# A predicted three-helix minibinder on the exposed sheet of a MinC protein

The binder covers a mostly nonpolar face of the target, where strands and neighboring loops form a broad surface edged with charged residues. The target is a probable septum site-determining protein MinC from a hydrothermal vent metagenome; MinC proteins help position the division site in bacteria. All structures and all better-or-worse calls here are computed, and no experiment has tested them.

Target sequence: MQTKQYSVKVFEVNVVDEEQTLAFFEKNYVFFRKHLISLHGRVTSKIESYLKEKQLTYIIGAKLHPTKEQKSAAPTSSEVEDNLKVIDKLVRSGQELKIKGDLLLLNRVNSGGTIDIDGNLIVTQIVEGSIRCRGKFMMLKASPKANIVFNDVEVDNRYLQERLNRVDLQEDEIRITPVLKETSWV

Starting binder sequence: NLFLRLAFSSPENKEEVPDIASGIESYLKYLIEQGSPEEREEYEELLEDVREEGKETYEKFEIEEELNQ

Co-folded model of the target and the binder:
Amino acid sequence: MQTKQYSVKVFEVNVVDEEQTLAFFEKNYVFFRKHLISLHGRVTSKIESYLKEKQLTYIIGAKLHPTKEQKSAAPTSSEVEDNLKVIDKLVRSGQELKIKGDLLLLNRVNSGGTIDIDGNLIVTQIVEGSIRCRGKFMMLKASPKANIVFNDVEVDNRYLQERLNRVDLQEDEIRITPVLKETSWV
Amino acid sequence: NLFLRLAFSSPENKEEVPDIASGIESYLKYLIEQGSPEEREEYEELLEDVREEGKETYEKFEIEEELNQ
Repeated sequence: MQTKQYSVKVFEVNVVDEEQTLAFFEKNYVFFRKHLISLHGRVTSKIESYLKEKQLTYIIGAKLHPTKEQKSAAPTSSEVEDNLKVIDKLVRSGQELKIKGDLLLLNRVNSGGTIDIDGNLIVTQIVEGSIRCRGKFMMLKASPKANIVFNDVEVDNRYLQERLNRVDLQEDEIRITPVLKETSWV
Repeated sequence: NLFLRLAFSSPENKEEVPDIASGIESYLKYLIEQGSPEEREEYEELLEDVREEGKETYEKFEIEEELNQ
């Protein structure tokens, strides 16, 4: 008897609506070309035919035991499973986001909005409010109105205007480096 | 990956796409520097996926701009 052992990434889907599921895979199937797709719920033959047409590997109704899943009675460990939190909503005036891990914010921070984060921060649109970040780096662009504090050091946001910049500490000094576009399609 | 779909569905125009791609790429490069060999392979694959999704999203906006002229 010969055996092989290797690991495969699993993408788990609880199917509720056939059309919504098909639309999702039609847009995103390329991202799962190296995944095992684990289907649950209202899986139909049409969904299976589509996955087979796109040469995606799937199973139905399997009970898998992920190696990093914690089954303790502890109230929450979802942030441990999501190393990077993603938020697509703007931070409004008067709102404060408190994040323990890393954050990707796909929107802006308005004047009067605050982010207080223990991990790394990426904001893809303008920051006009306040940032307190204690991570190893952050990436953002900021208006002159912003108040940016990185590891207890106030950042001169005049160097953060007009483009996305990486901010980190080098020997207790703020280092600001432009984020260069490394793609050939722009 | 679901987070890539969310990330690249958020832009409203083509000029926003490079910032999203560059931000995610920079974060992945940071993870690659700190990861084990197995983790690096996963993040390197995701890095390629970010580049492909960014390109497709950018080109989609270019087509839409052409059609609206």

In the starting model, the binder's first helix lies along target residues Val86 and Leu106. Its second helix crosses the center of the sheet, where binder Tyr27 meets target Leu84, Asp102, Ile122 and Phe137. Target Trp185 sits between the second and third helices. Each mutant below is compared with the best design so far.

## The sheet center and the first helix

The first mutant combines Ala7→Trp, Tyr27→Arg and Lys55→Gln. It is a much poorer predicted binder, and the starting design stays. Before the swaps, Ala7 touches target Leu106, Lys55 lies against Trp185, and Tyr27 fills the central site with a hydrogen bond to Asp102. The mutant has no reliably placed interface to compare. Arginine may suit the nonpolar part of Tyr27's site poorly, but the three swaps cannot be separated.

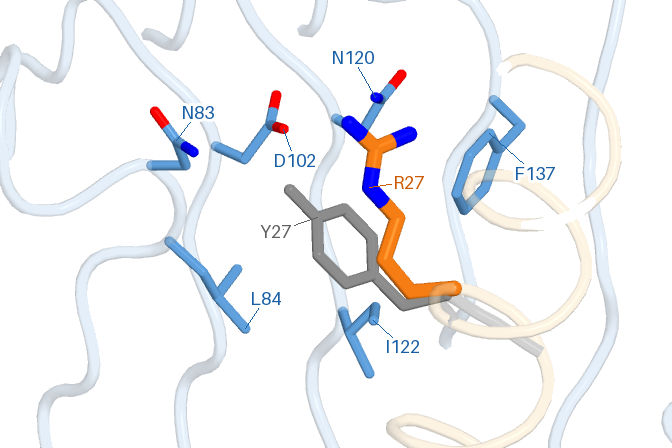
Tyr27→Arg near target Leu84, Asp102, Ile122 and Phe137, with the variant laid onto the earlier design's pose; the old side chain is gray, the new one orange and the target's residues blue. Dashes in these pictures mark polar contacts in a single prediction; the text goes by what most predictions agree on, which may be fewer bonds.

The next mutant carries Leu6→Phe, Ala7→Ile and Ser10→Val. The predicted effect is strongly positive, and all three swaps are carried forward. Phe6 keeps its contact with target Val86 but loses Asp88. Ile7 reaches Val86, Leu104 and Leu106, where Ala7 met only Leu106, and Val10 now rests on Asp88 and Leu106. A likely reason is the larger nonpolar surface offered to these target side chains, though the credit is shared.

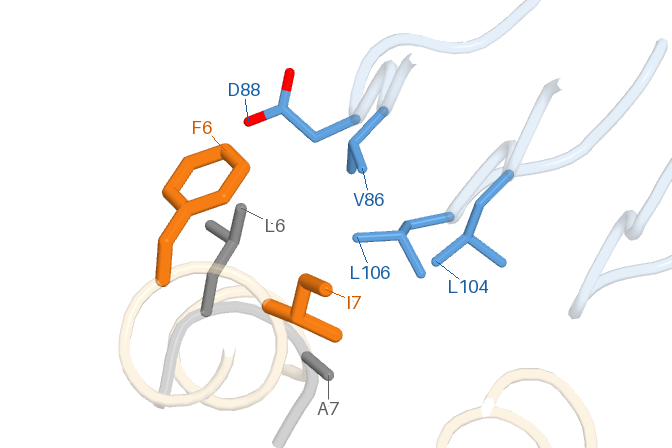
Leu6→Phe and Ala7→Ile beside target Val86, Asp88, Leu104 and Leu106.

Phe3→Asn, Lys55→Arg and Tyr58→His are then tried together. They are predicted to be very harmful and are dropped. In the best design so far, Phe3 lies against target Val80, Glu81 and Val86, while Lys55 and Tyr58 flank Trp185. None of these contacts can be read with confidence in the mutant. Polar asparagine probably fits the two valines less well than phenylalanine, but the other swaps may contribute.

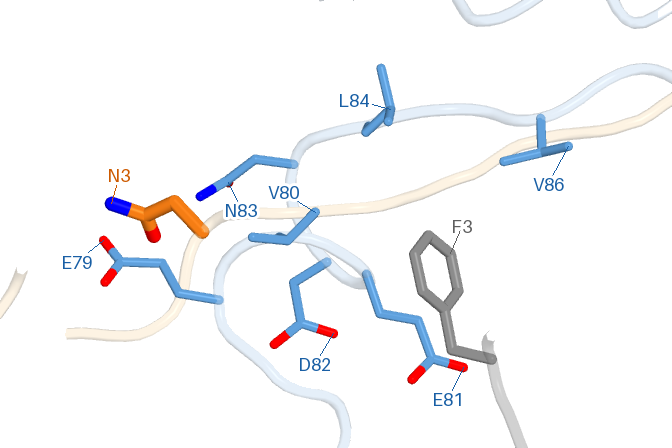
Phe3→Asn near target Val80, Glu81 and Val86, with the variant laid onto the earlier design's pose.

## The second helix across the sheet

With Val10→Met, Ala21→Ile and Glu25→Asn, the mutant is a poorer predicted binder and is not kept. Met10 holds the same target residues as Val10, Asp88 and Leu106. Ile21 adds Glu182 to Trp185, and Asn25 removes a negative charge that sat near Glu182. The binder also shifts, however: Ile7 loses Leu106, Val17 loses Trp185 and Ser26 loses Met139. Those lost nonpolar contacts may outweigh the local gains.

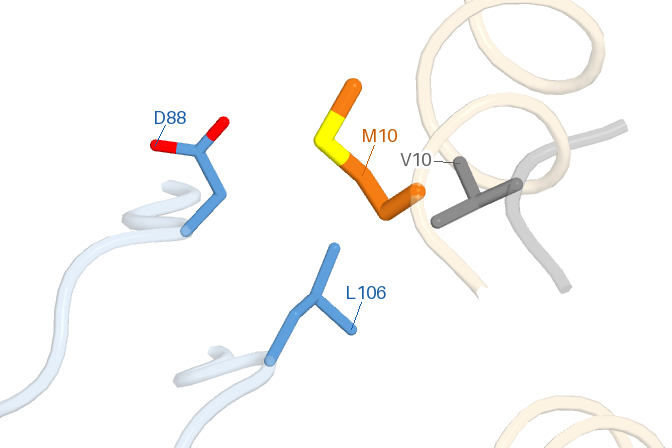
Val10→Met beside target Asp88 and Leu106.

Tyr30→Ile is tested alone, and the predicted effect is strongly negative, so Tyr30 remains. The tyrosine rests on target Lys136 and Phe137; isoleucine keeps Phe137, loses Lys136 and touches Arg166. Because this is a single swap, the loss belongs to position 30. The missing aromatic ring is a plausible cause.

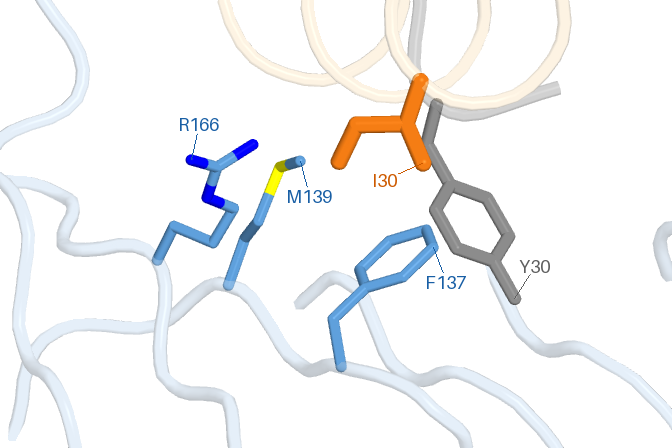
Tyr30→Ile near target Phe137, Met139 and Arg166, with the old binder laid onto the new pose.

Ser26→Ile, also alone, is predicted to be helpful and joins the best design so far. Serine touches only target Met139, whereas isoleucine covers Phe137, Met139 and Val179. As the pose shifts, Asp19 trades its salt bridge with Lys141 for one with Lys181, and Lys29 gives up its salt bridge with Glu182. The gain in nonpolar contact seems to matter more than the lost charge pair.

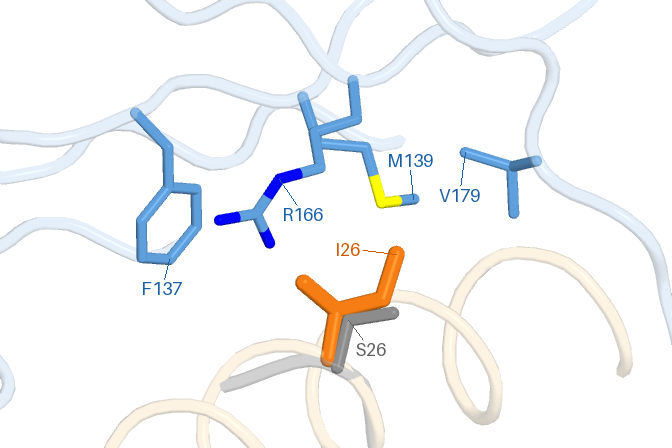
Ser26→Ile beside target Phe137, Met139 and Val179, with the old binder laid onto the new pose.

## The third helix and the edge of the first

Glu59→Leu, a single swap on the third helix, makes a far poorer predicted binder, and Glu59 is retained. Glu59 has no steady contact with the target, and the mutant's placement is too uncertain to interpret. The contacts therefore do not explain the result.

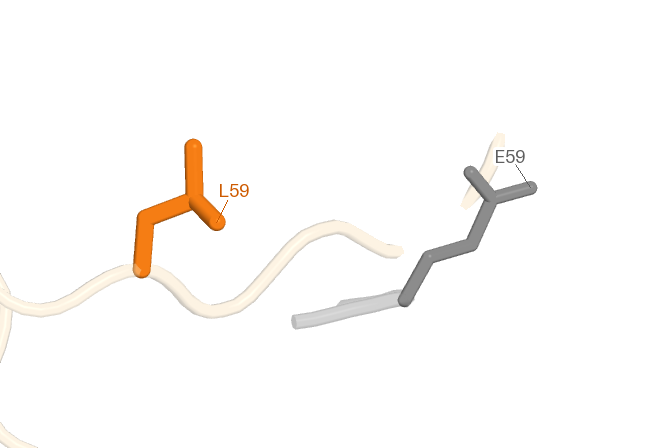
Glu59→Leu with the variant laid onto the earlier design's pose; no target residue is close enough to be drawn.

The mutant with Phe3→Tyr, Ala21→Met and Glu38→Asp is predicted to be very harmful, and none of its swaps is kept. Phe3 sits against Val80, Glu81 and Val86, Ala21 touches Trp185, and Glu38 has no steady target contact. The new arrangement is not modelled with confidence. Tyrosine's added hydroxyl may be unwelcome beside the valines, but Ala21→Met could equally be responsible.

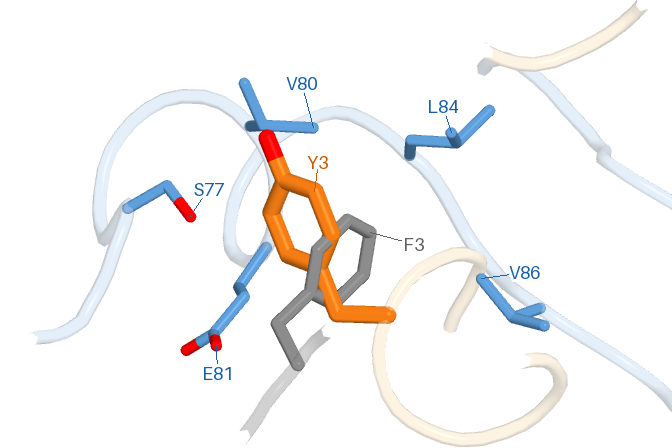
Phe3→Tyr near target Val80, Glu81 and Val86, with the variant laid onto the earlier design's pose.

Glu16→Asp, Pro37→Val and Glu42→Tyr together are predicted to be harmless, with no clear change, and the best design so far stands. Asp16 forms a hydrogen bond to target Gln125 and a salt bridge with Lys141, and Tyr42 reaches Pro75; Val37, like Pro37, has no steady contact. Meanwhile Asp19 moves from Lys181 and Leu164 to Lys141, and Ile26 loses Phe137. Gains and losses may simply offset each other.

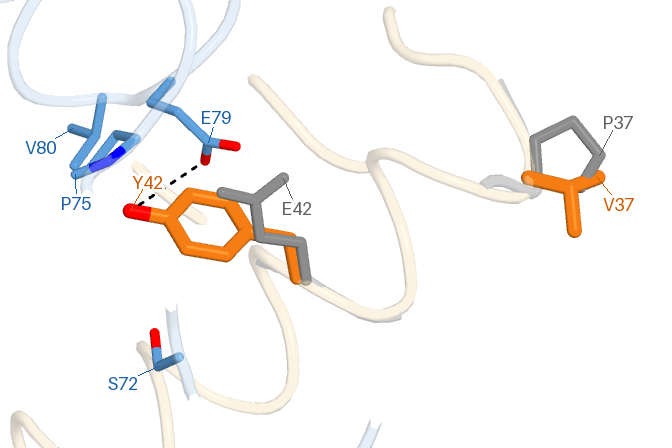
Glu42→Tyr and Pro37→Val near target Pro75, Glu79 and Val80, with the old binder laid onto the new pose.

## The helix crossing at Ile122 and Met139

Gly23→Ser alone has a strongly negative predicted effect, so glycine stays for now. Gly23 only grazes target Ile122 and Met139; Ser23 also grazes Thr124 and Leu164. Ile7 gains Leu104, but Asp19 loses Leu164 and Ile26 loses Phe137. These modest changes do not clearly account for so large a drop.

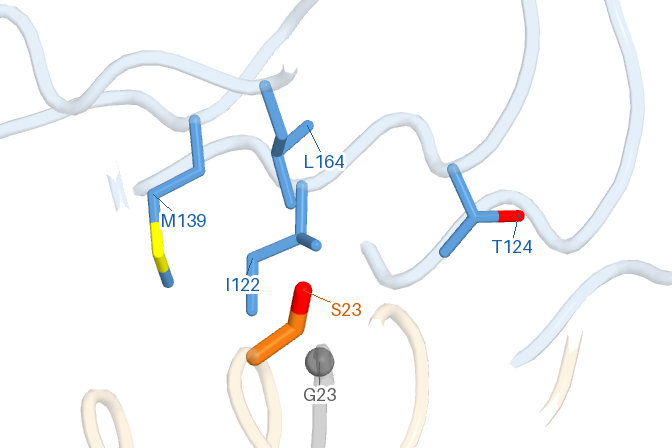
Gly23→Ser beside target Ile122, Thr124, Met139 and Leu164.

Phe6→Ala, Asp19→Tyr and Tyr27→Ala make a much poorer predicted binder, and all three are rejected. The original residues meet Val86 (Phe6), Leu164 and Lys181 (Asp19), and the central site including Asp102 (Tyr27). No dependable contacts replace them in the model. Alanine removes two aromatic side chains, a plausible weakness, though Asp19→Tyr also deletes a charge that pairs with Lys181.

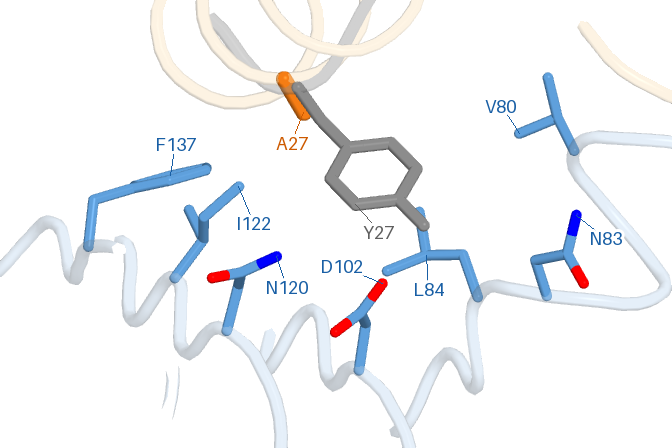
Tyr27→Ala near target Leu84, Asp102, Ile122 and Phe137, with the variant laid onto the earlier design's pose.

Ile7→Ser, Val10→Phe and Gly23→Ser are combined next. The mutant is predicted to be very harmful and is set aside. Ile7 lightly touches Val86, Leu104 and Leu106, and Val10 meets Asp88 and Leu106, but the altered interface cannot be placed reliably. Gly23→Ser is already harmful by itself in this design, so the effects of the other two remain unresolved.

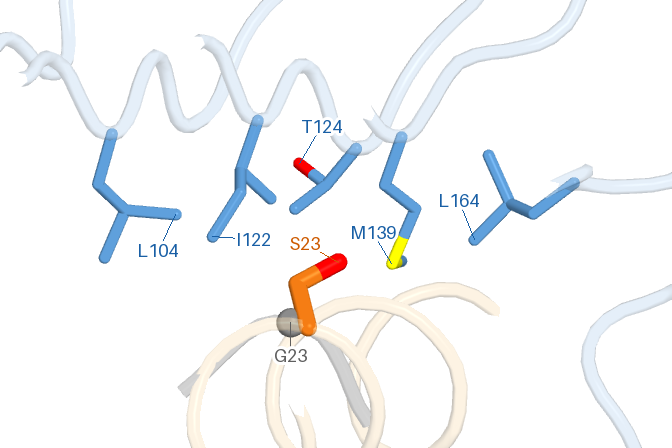
Gly23→Ser near target Ile122, Thr124, Met139 and Leu164, with the variant laid onto the earlier design's pose.

## The chain start and the Leu106 side

Asn1→Ser is predicted to be harmless, leaving binding about the same, and it is not carried forward. Asn1 has a hydrogen bond to target Ser77; Ser1 has no steady contact. That polar contact at the chain's end therefore appears dispensable.

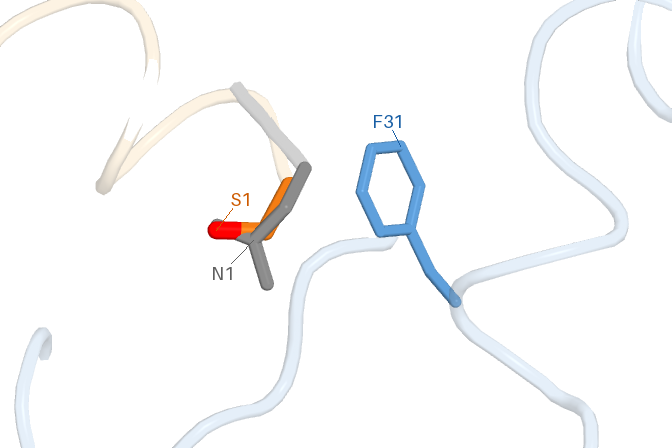
Asn1→Ser near target Phe31, with the old binder laid onto the new pose.

A mutant with Phe6→Asn, Ala21→Phe and Gln34→Tyr is a far poorer predicted binder, so the previous residues remain. Phe6 rests on Val86 and Ala21 on Trp185, while Gln34 has no steady contact. Nothing in the mutant's interface is placed with confidence. Polar asparagine is probably a weaker partner for Val86, but bulky Phe21 is another possible cause.

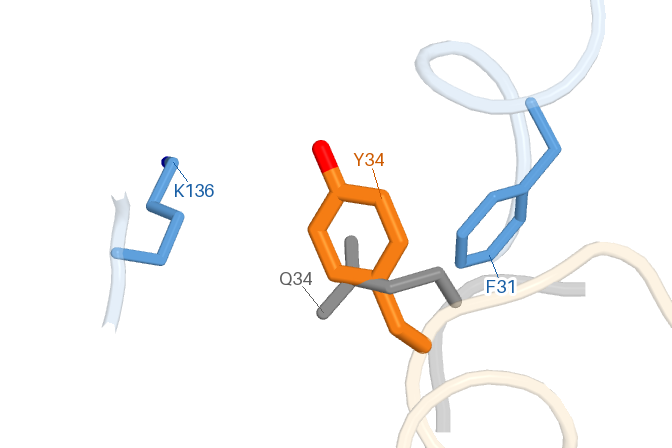
Gln34→Tyr near target Phe31 and Lys136, with the variant laid onto the earlier design's pose.

For Asn1→Tyr, Glu16→Gln and Ile20→Tyr, the predicted effect is strongly negative, and the set is discarded. Tyr1 loses the Ser77 hydrogen bond, Gln16 shifts from grazing Gln125 to grazing Leu106, and Tyr20 keeps Leu106 but loses Thr124. Phe3 also loses Val80. Poorer nonpolar contact may contribute, but no single swap can be blamed.

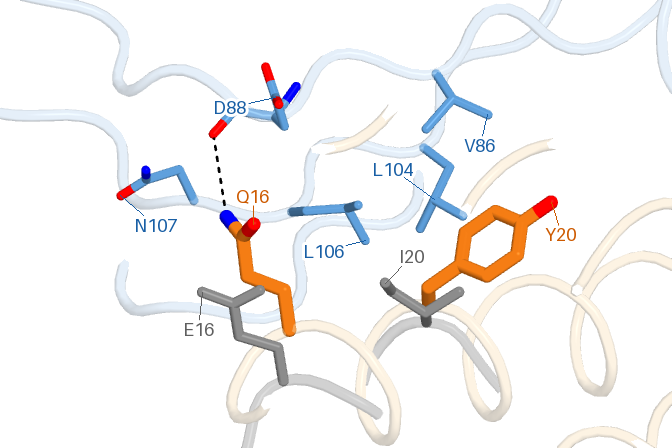
Ile20→Tyr and Glu16→Gln near target Leu104 and Leu106, with the old binder laid onto the new pose.

## The Trp185 and Lys181 end

Pro18→Glu, Gly23→Ser and Ile63→Ala together form a better predicted binder, and all three are carried forward. Glu18 keeps Lys181 and Trp185, loses Val186 and adds a salt bridge with Lys181. Ser23 now sits firmly against Ile122 and Met139, while position 63 has no steady contact either way. Tyr27 regains Phe137, though Asp19 loses its Lys181 salt bridge. The opposite charges of Glu18 and Lys181 may help; why Ser23 is tolerated here is unclear.

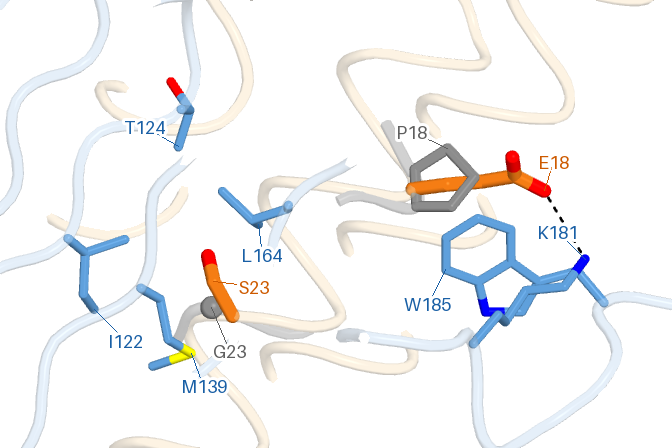
Pro18→Glu and Gly23→Ser near target Ile122, Met139, Lys181 and Trp185, with the old binder laid onto the new pose.

Leu2→Ala, Ser22→Ala and Leu46→Met leave predicted binding about the same, and the best design so far is unchanged. Met46 retains Val80, Ala22 still makes only light contacts, and position 2 makes none that are steady. Glu18 and Asp19 gain salt bridges with target Arg163, while Lys55 and Tyr58 lose Trp185 and Ile24 loses Leu104. The new charge pairs may compensate for those losses.

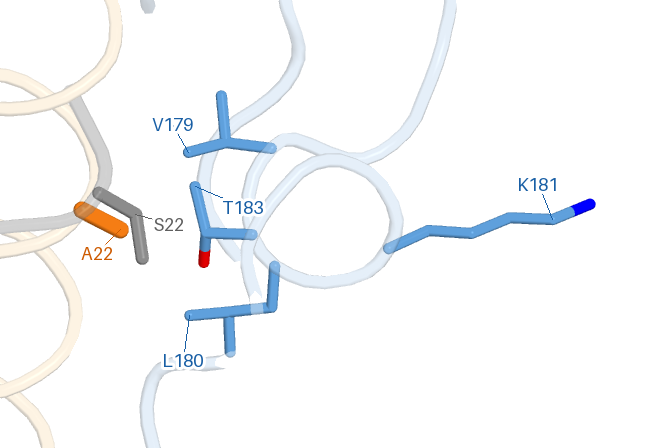
Ser22→Ala beside target Val179, Leu180, Lys181 and Thr183.

Arg5→Lys, Val17→Pro and Tyr30→Gln are predicted to be very harmful as a group, and none is adopted. Arg5 has no steady contact, Val17 touches Trp185, and Tyr30 rests on Lys136 and Phe137. The mutant's own contacts are too uncertain to read. Losing the aromatic ring at position 30 is again a plausible cause, though Val17→Pro may matter too.

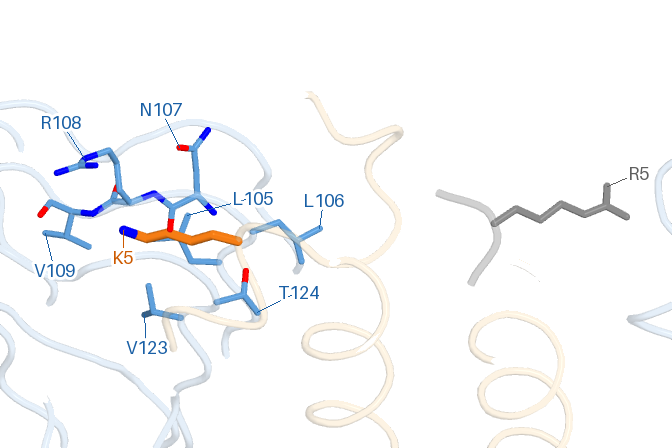
Arg5→Lys near target Leu106, Asn107 and Arg108, with the variant laid onto the earlier design's pose.

## The assembled interface

The overall best is the mutant with Glu18, Ser23 and Ala63, which also carries Phe6, Ile7, Val10 and Ile26. It is a far better predicted binder than the starting design.

Final binder sequence: NLFLRFIFSVPENKEEVEDIASSIEIYLKYLIEQGSPEEREEYEELLEDVREEGKETYEKFEAEEELNQ

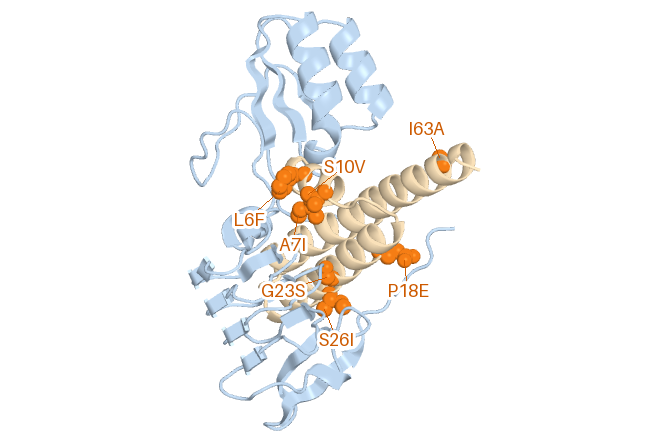
The whole final complex, with the target pale blue, the binder pale orange and the side chains that differ from the start as orange spheres.

## What this target wants from a binder

The predictions favor a nonpolar first helix: Phe3 against Val80 and Val86, Phe6 against Val86, and Ile7 and Val10 near Leu106. Polar replacements at 3, 6 and 7 appear only in failing groups, so their separate costs are unknown. Larger is not always better, since groups containing Trp7, Met10 or Phe10 also fail.

On the second helix, Tyr30 has the clearest support, because isoleucine alone is harmful there. Tyr27 likely matters at the central site, but arginine and alanine were tried only in company. Ile26 is favored on its own over serine. Small Ala21 beside Trp185 looks prudent, as every group that enlarges it fares worse.

At the charged edge, acidic Glu18 suits Lys181, with its benefit shared among three swaps. Ser23 depends on context: harmful alone in the earlier design, accepted alongside Glu18 and Ala63. Glu59 should be kept despite lacking a target contact, whereas Asn1 can become serine at no predicted cost.